Student: What surface does this nanobody cover on its target, archaeal ribonuclease P protein component 2?
The target sequence is MKKLPPALRKRKRYIAFEIIAIKKINSKDLIVAIRESLLSLFGDYFSADAEIWLEYFNGRQGILRCNHTALNKVKIALTLVGKVKDCKVIPLILGVSGTIKKCKRKYLRGVGNASSSNRI
The starting nanobody is QVQLQESGGGLVQAGGSLRLSCAASGGTFRLYVMGWFRQAPGKEREFVAASLALLDSTYYADSVRGRFTISRDNAKNTVYLEMNSLKPEDTAVYYCAAVNVTDTGDGEPEDFSFWGQGTQVTVSS

Co-folded model of the target and the binder:
Amino acid sequence: MKKLPPALRKRKRYIAFEIIAIKKINSKDLIVAIRESLLSLFGDYFSADAEIWLEYFNGRQGILRCNHTALNKVKIALTLVGKVKDCKVIPLILGVSGTIKKCKRKYLRGVGNASSSNRI
Amino acid sequence: QVQLQESGGGLVQAGGSLRLSCAASGGTFRLYVMGWFRQAPGKEREFVAASLALLDSTYYADSVRGRFTISRDNAKNTVYLEMNSLKPEDTAVYYCAAVNVTDTGDGEPEDFSFWGQGTQVTVSS
Repeated sequence: MKKLPPALRKRKRYIAFEIIAIKKINSKDLIVAIRESLLSLFGDYFSADAEIWLEYFNGRQGILRCNHTALNKVKIALTLVGKVKDCKVIPLILGVSGTIKKCKRKYLRGVGNASSSNRI
Repeated sequence: QVQLQESGGGLVQAGGSLRLSCAASGGTFRLYVMGWFRQAPGKEREFVAASLALLDSTYYADSVRGRFTISRDNAKNTVYLEMNSLKPEDTAVYYCAAVNVTDTGDGEPEDFSFWGQGTQVTVSS
């Protein structure tokens, strides 16, 4: 039996996002809220299979890693986070890439490139 | 581009009440975190309260929680600080401040982009 081609193997995806809130959000609290959202929407199996990891977060912008097969569900779970602890939030997805470096360069303002010209 | 003007300061006896106003112009009011800071003589400027219309969110410093209320009138682009049960320790120049939601920080003065001129509040014992 032949091995799966590289394009069919599980791969990681990196979701660039921003959190709109009255103040910066603590990264530990954020990942808990994302995990709770994923669990609530899709159950324990999908939550574990998604293999989410917060690769970067400065309190306002970040990068969430997941398996490529879980990408759409993780995007939904992230978007539906309405509160982190006692702080109301609006998560915004800025883009998706296959590497952290590309994600920072293309989607995050003032990260990796140190340029304010990328702000909206 | 955002301009802020405070009003409503004055002299009040301890235990009294006062309402400050901050009129904002030159921006989309709904997209700004509007805050109140204060500075007593010889002290650093400190956070008092903030409001974000976009999320209907408010946040207070522990020293004023339960005594002060921040509110807003979106039609007038105005934010208010209702100060009750005033103490001599509340004596300060009160400043209105604003920052776009895309630039929010930890509530430190350097995290805010636009500032008013300040209004004096004096609480006599």

Tutor: It covers a patch of strands and loops where the target's hydrophobic I20, A21, I22, V89 and I90 lie beside the basic K23, K24, R60 and K88. Numbering runs sequentially along each chain, without an antibody scheme. All the structures are computed, and every effect on binding is a prediction from the modelled interface rather than a measurement.

Student: The first trial is V101→I, in the binder's CDR3. How does it fare?

Tutor: It is predicted to be deleterious. V101 rests against the target's I20, whereas the isoleucine variant has no reliable docking position. One extra carbon may be more than this spot accommodates, so we keep the starting design.

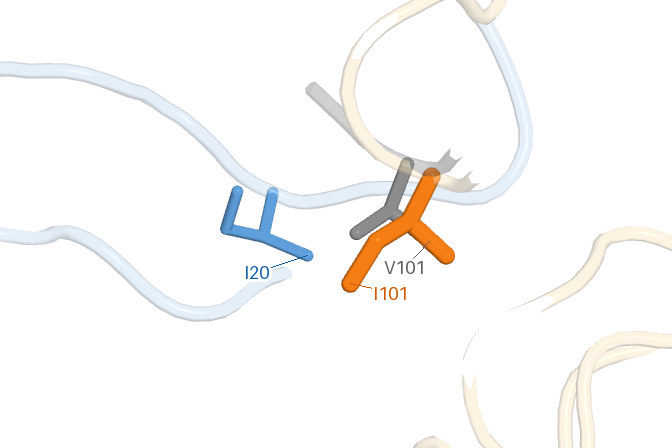
Binder mutation V101→I near target I20, with the old side chain gray, the new one orange and target residues blue. Only one of the repeated predictions is pictured each time, with dashes for its possible hydrogen bonds; the text counts only contacts that most of the models share.

Student: What about S57→N in CDR2?

Tutor: The prediction is strongly deleterious. The small serine sits against the target's I22, and with asparagine the complex cannot be placed with confidence. A larger polar amide probably fits poorly beside that hydrophobic side chain.

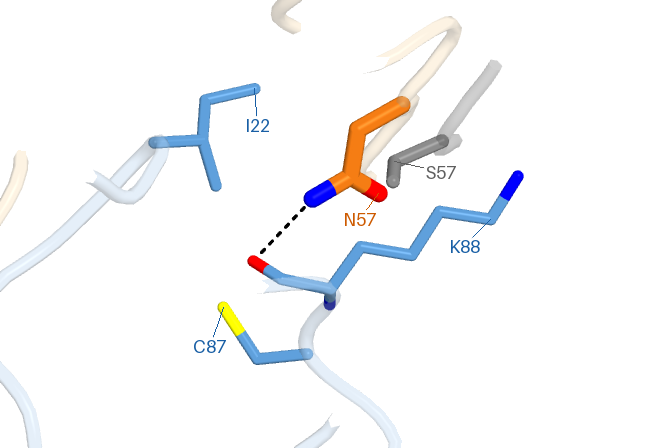
Binder mutation S57→N with target I22, C87 and K88.

Student: And T104→V in CDR3?

Tutor: That is predicted to be beneficial, giving a new best design so far. Threonine touches the target's I22 and K23; valine keeps only K23, and binder G105 loses its backbone hydrogen bond to target K24. Those losses don't explain the gain, though replacing a hydroxyl with a methyl may suit the hydrocarbon stretch of the lysine.

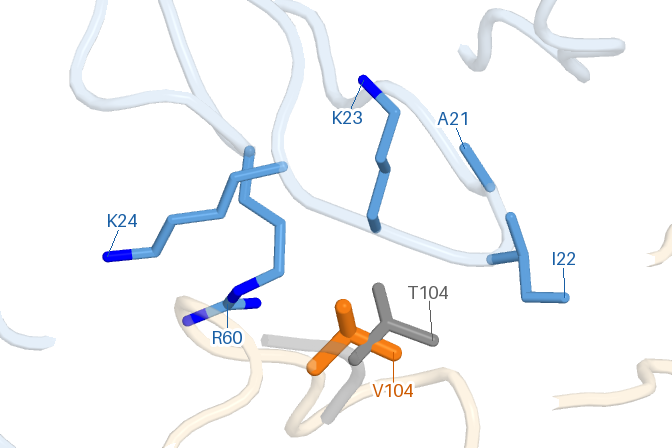
Binder mutation T104→V with target A21, I22, K23, K24 and R60.

Student: With V104 in place, what happens with V33→F in CDR1 together with L52→K in CDR2?

Tutor: The pair is predicted to be highly deleterious. Both original residues lean on the target's I22, and the variant has no dependable binding arrangement. Added bulk or a positive charge could disrupt that hydrophobic cluster, but this trial cannot separate them.

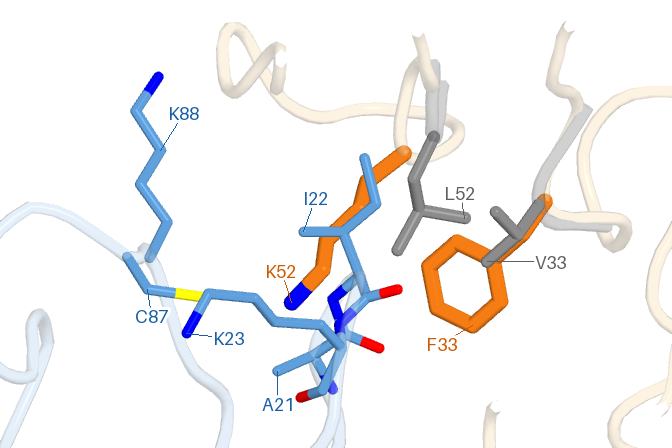
Binder mutations V33→F and L52→K, laid onto the earlier design's pose, with target A21, I22, K23, C87 and K88.

Student: What does T28→L do in CDR1?

Tutor: It comes out neutral in the prediction. Neither residue makes a consistent contact with the target, so the added hydrophobic surface apparently finds no partner. T28 stays.

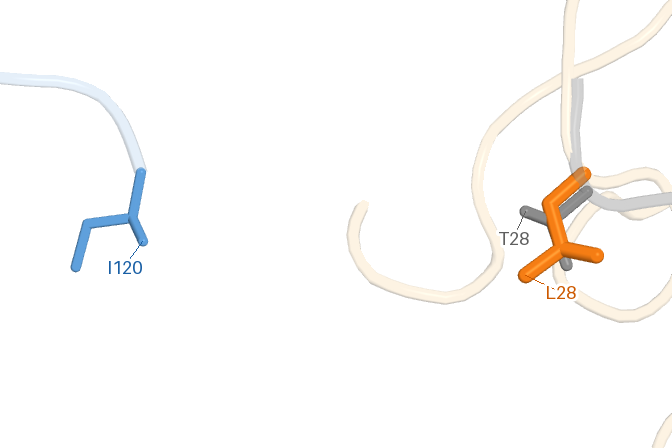
Binder mutation T28→L with target I120.

Student: Suppose CDR3 takes both T102→G and D103→S.

Tutor: A large deleterious effect is predicted. T102 hydrogen-bonds through its backbone to the target's R60, while D103 has no lasting contact. After both mutations, the docking is uncertain. Glycine retains the backbone atoms but might loosen the loop; either mutation could be responsible.

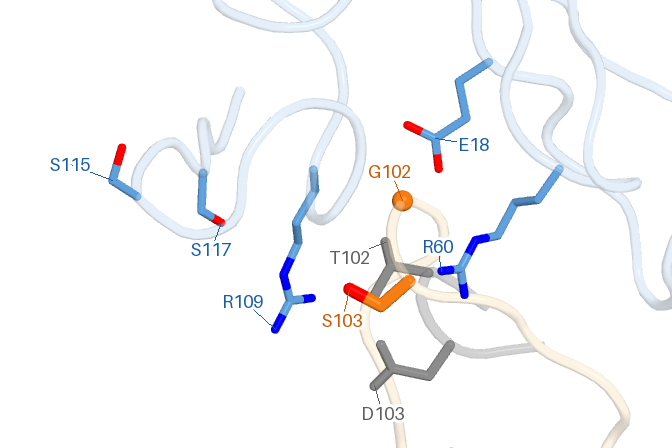
Binder mutations T102→G and D103→S with target E18, R60, R109, S115 and S117.

Student: How about D106→N, farther along that loop?

Tutor: This one is predicted to be neutral. Aspartate and asparagine both just graze the target's K24, suggesting the charge contributes little here. Binder G105 regains its backbone bond to K24 without a clear overall gain, and D106 stays.

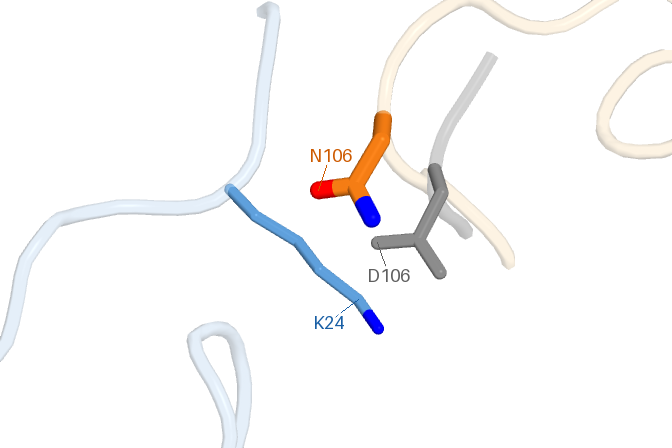
Binder mutation D106→N with target K24.

Student: What comes of Y59→D in CDR2 with D103→N in CDR3?

Tutor: Together they are predicted to be beneficial, and both join the best design so far. Where tyrosine lay against the target's K23, aspartate forms a salt bridge with it. N103 brushes target R60, where D103 had no regular contact, and binder L55 gains a backbone hydrogen bond to target K88. The charge pairing is an appealing explanation, but neither mutation is tested alone.

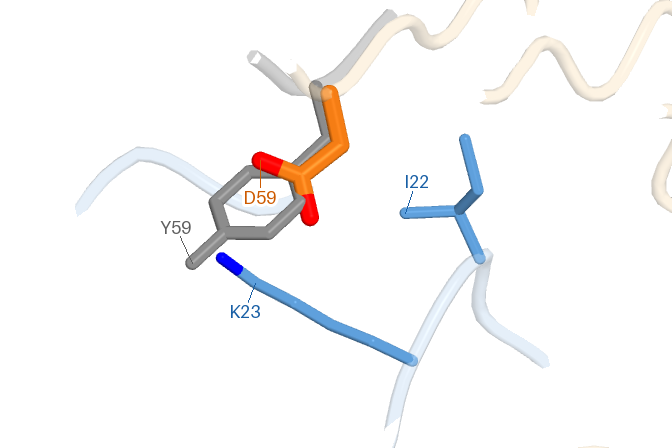
Binder mutation Y59→D with target I22 and K23.

Student: On that design, what does S57→M do?

Tutor: Methionine is predicted to be deleterious. It keeps serine's contact with the target's I22 and also reaches K88, but binder L55 and D56 both lose their backbone hydrogen bonds to K88. Taken with the asparagine result, this suggests the position needs a small side chain.

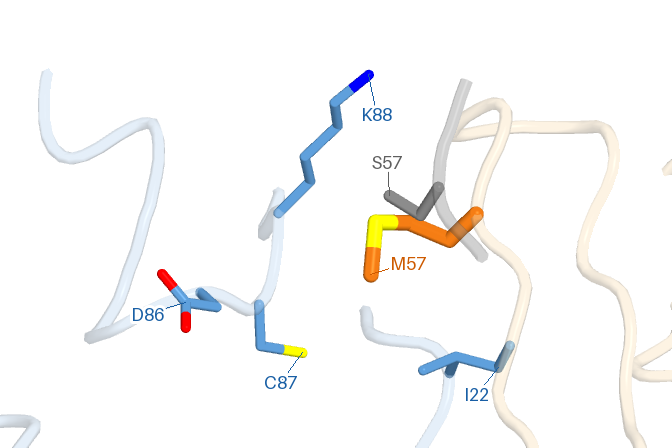
Binder mutation S57→M with target I22, D86, C87 and K88.

Student: And V101→L in CDR3?

Tutor: The predicted effect is deleterious. Leucine meets the target's I20 just as valine does, so the contacts offer no explanation. Since isoleucine also does worse, valine's smaller size may fit best.

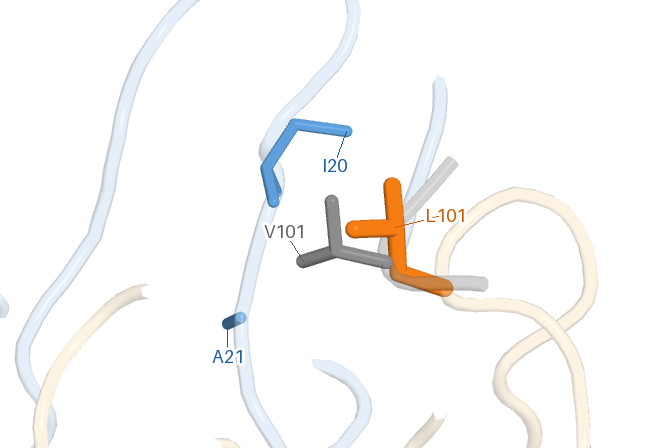
Binder mutation V101→L with target I20 and A21.

Student: What happens with L54→P in CDR2?

Tutor: Proline is predicted to be deleterious here. Leucine lies against the target's I90, while proline makes no stable contact. The cost could come from lost hydrophobic packing or from proline's constraint on the backbone.

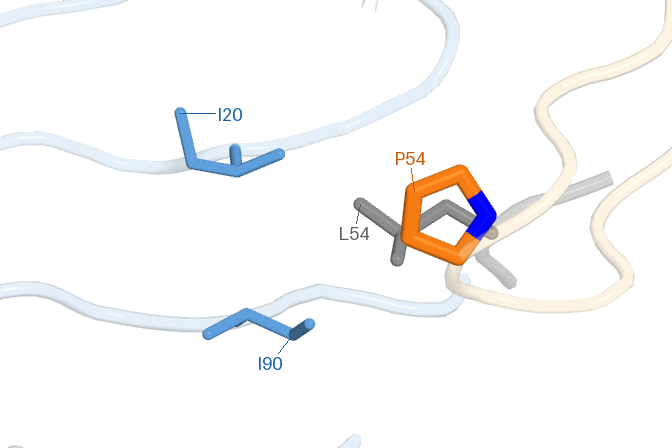
Binder mutation L54→P with target I20 and I90.

Student: How do V33→T in CDR1 and D56→Q in CDR2 fare together?

Tutor: They are predicted to be severely deleterious. V33 contacts the target's I22 and D56 makes a backbone hydrogen bond to target K88, but the variant settles into no trustworthy pose. Threonine puts a hydroxyl in a hydrophobic cluster, and glutamine removes a negative charge near a lysine. Either might matter.

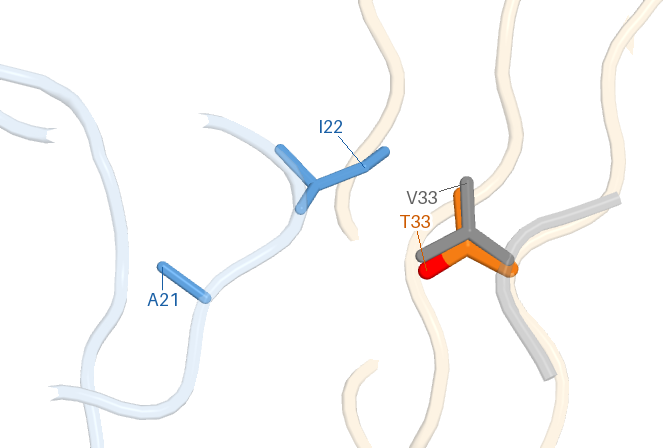
Binder mutation V33→T, laid onto the earlier design's pose, with target A21 and I22.

Student: What about G107→L in CDR3?

Tutor: The prediction is beneficial, and L107 enters the best design so far. Glycine has no persistent contact, whereas leucine nestles against the target's K23, plausibly along its hydrocarbon stem. The gain comes even though binder L54 loses touch with target I90 and L55 loses its backbone bond to target K88.

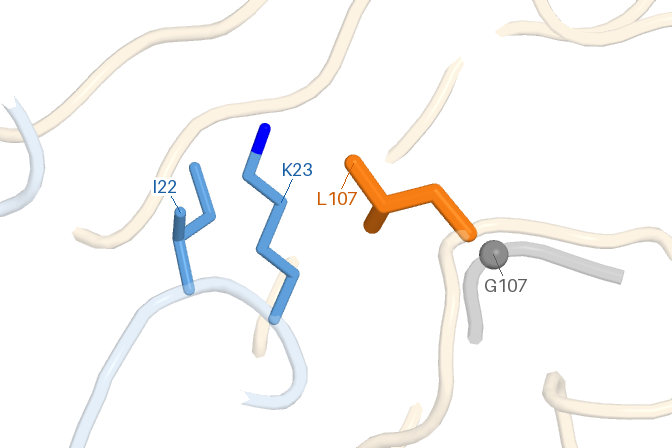
Binder mutation G107→L with target I22 and K23.

Student: And S113→D, near the end of CDR3?

Tutor: It is predicted to be neutral, so serine stays. Neither residue engages the target steadily. Elsewhere, binder L54 and V101 regain contact with target I90 and I20 respectively, while T102 loses a backbone hydrogen bond to target R109. The new charge seems too distant to help.

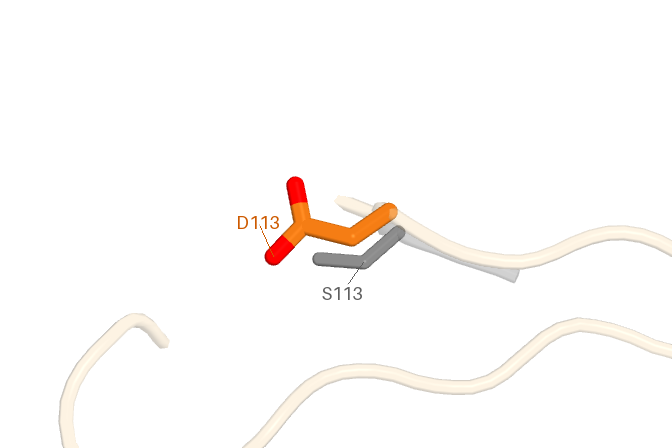
Binder mutation S113→D, with no target residue close enough to be drawn.

Student: What does L52→R do in CDR2?

Tutor: Arginine is predicted to be strongly deleterious. Leucine covers the target's A21 and I22, and without it no convincing complex emerges. A long, positive side chain probably suits neither that hydrophobic spot nor the lysines around it, which also fits the earlier pair containing K52.

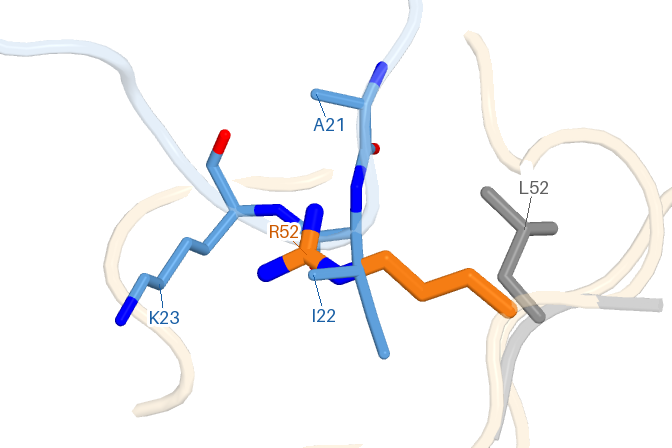
Binder mutation L52→R, laid onto the earlier design's pose, with target A21, I22 and K23.

Student: And V33→F on its own?

Tutor: Its predicted effect is deleterious, and large. Phenylalanine still touches the target's I22, but binder A50 loses that contact, D56 loses its backbone bond to target K88, and D59 loses its salt bridge to target K23. Binder V101 gains contact with target I20 and D106 forms a salt bridge with target K24, without making up the difference. The ring probably shifts the binder out of its close fit.

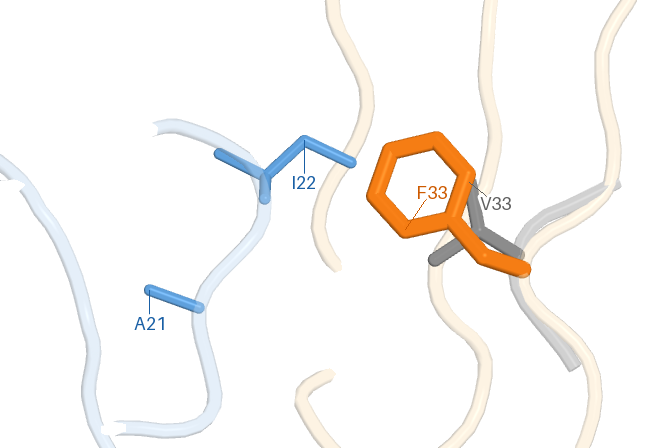
Binder mutation V33→F, with the old binder laid onto the new pose, beside target A21 and I22.

Student: Which design is best overall?

Tutor: The one carrying Y59→D, D103→N, T104→V and G107→L. It is predicted to be far better than the start, though its modelled interface is only moderately confident.
Its sequence is QVQLQESGGGLVQAGGSLRLSCAASGGTFRLYVMGWFRQAPGKEREFVAASLALLDSTDYADSVRGRFTISRDNAKNTVYLEMNSLKPEDTAVYYCAAVNVTNVGDLEPEDFSFWGQGTQVTVSS

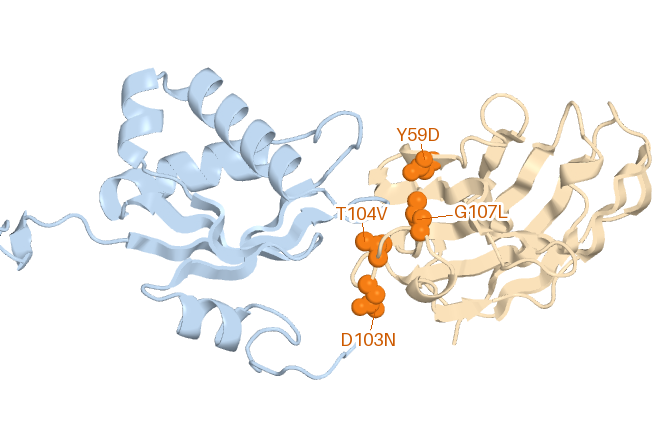
The whole final complex, with the target pale blue, the binder pale orange and side chains that differ from the start as orange spheres.

Student: So what does this target want from a binder?

Tutor: The predictions favor a snug, mostly hydrophobic cradle for the target's I22, made by binder V33, A50, L52 and a small S57, with L55 covering target V89 and I90. Around the target's K23, they favor aliphatic side chains at binder positions 104 and 107, plus an aspartate at 59 to pair with its charge, though that mutation is only tested alongside D103→N. Backbone hydrogen bonds complete the interface, from binder D56 to target K88, T102 to R60 and R109, and G105 to K24.

The predictions argue against larger side chains at binder positions 33, 57 and 101, a positive charge at 52 and proline at 54. The paired mutations also suggest caution with a polar residue at 33, glutamine at 56, glycine at 102 and serine at 103. The mutations at 28, 106 and 113, which touch the target lightly or not at all, offer no clear predicted gain.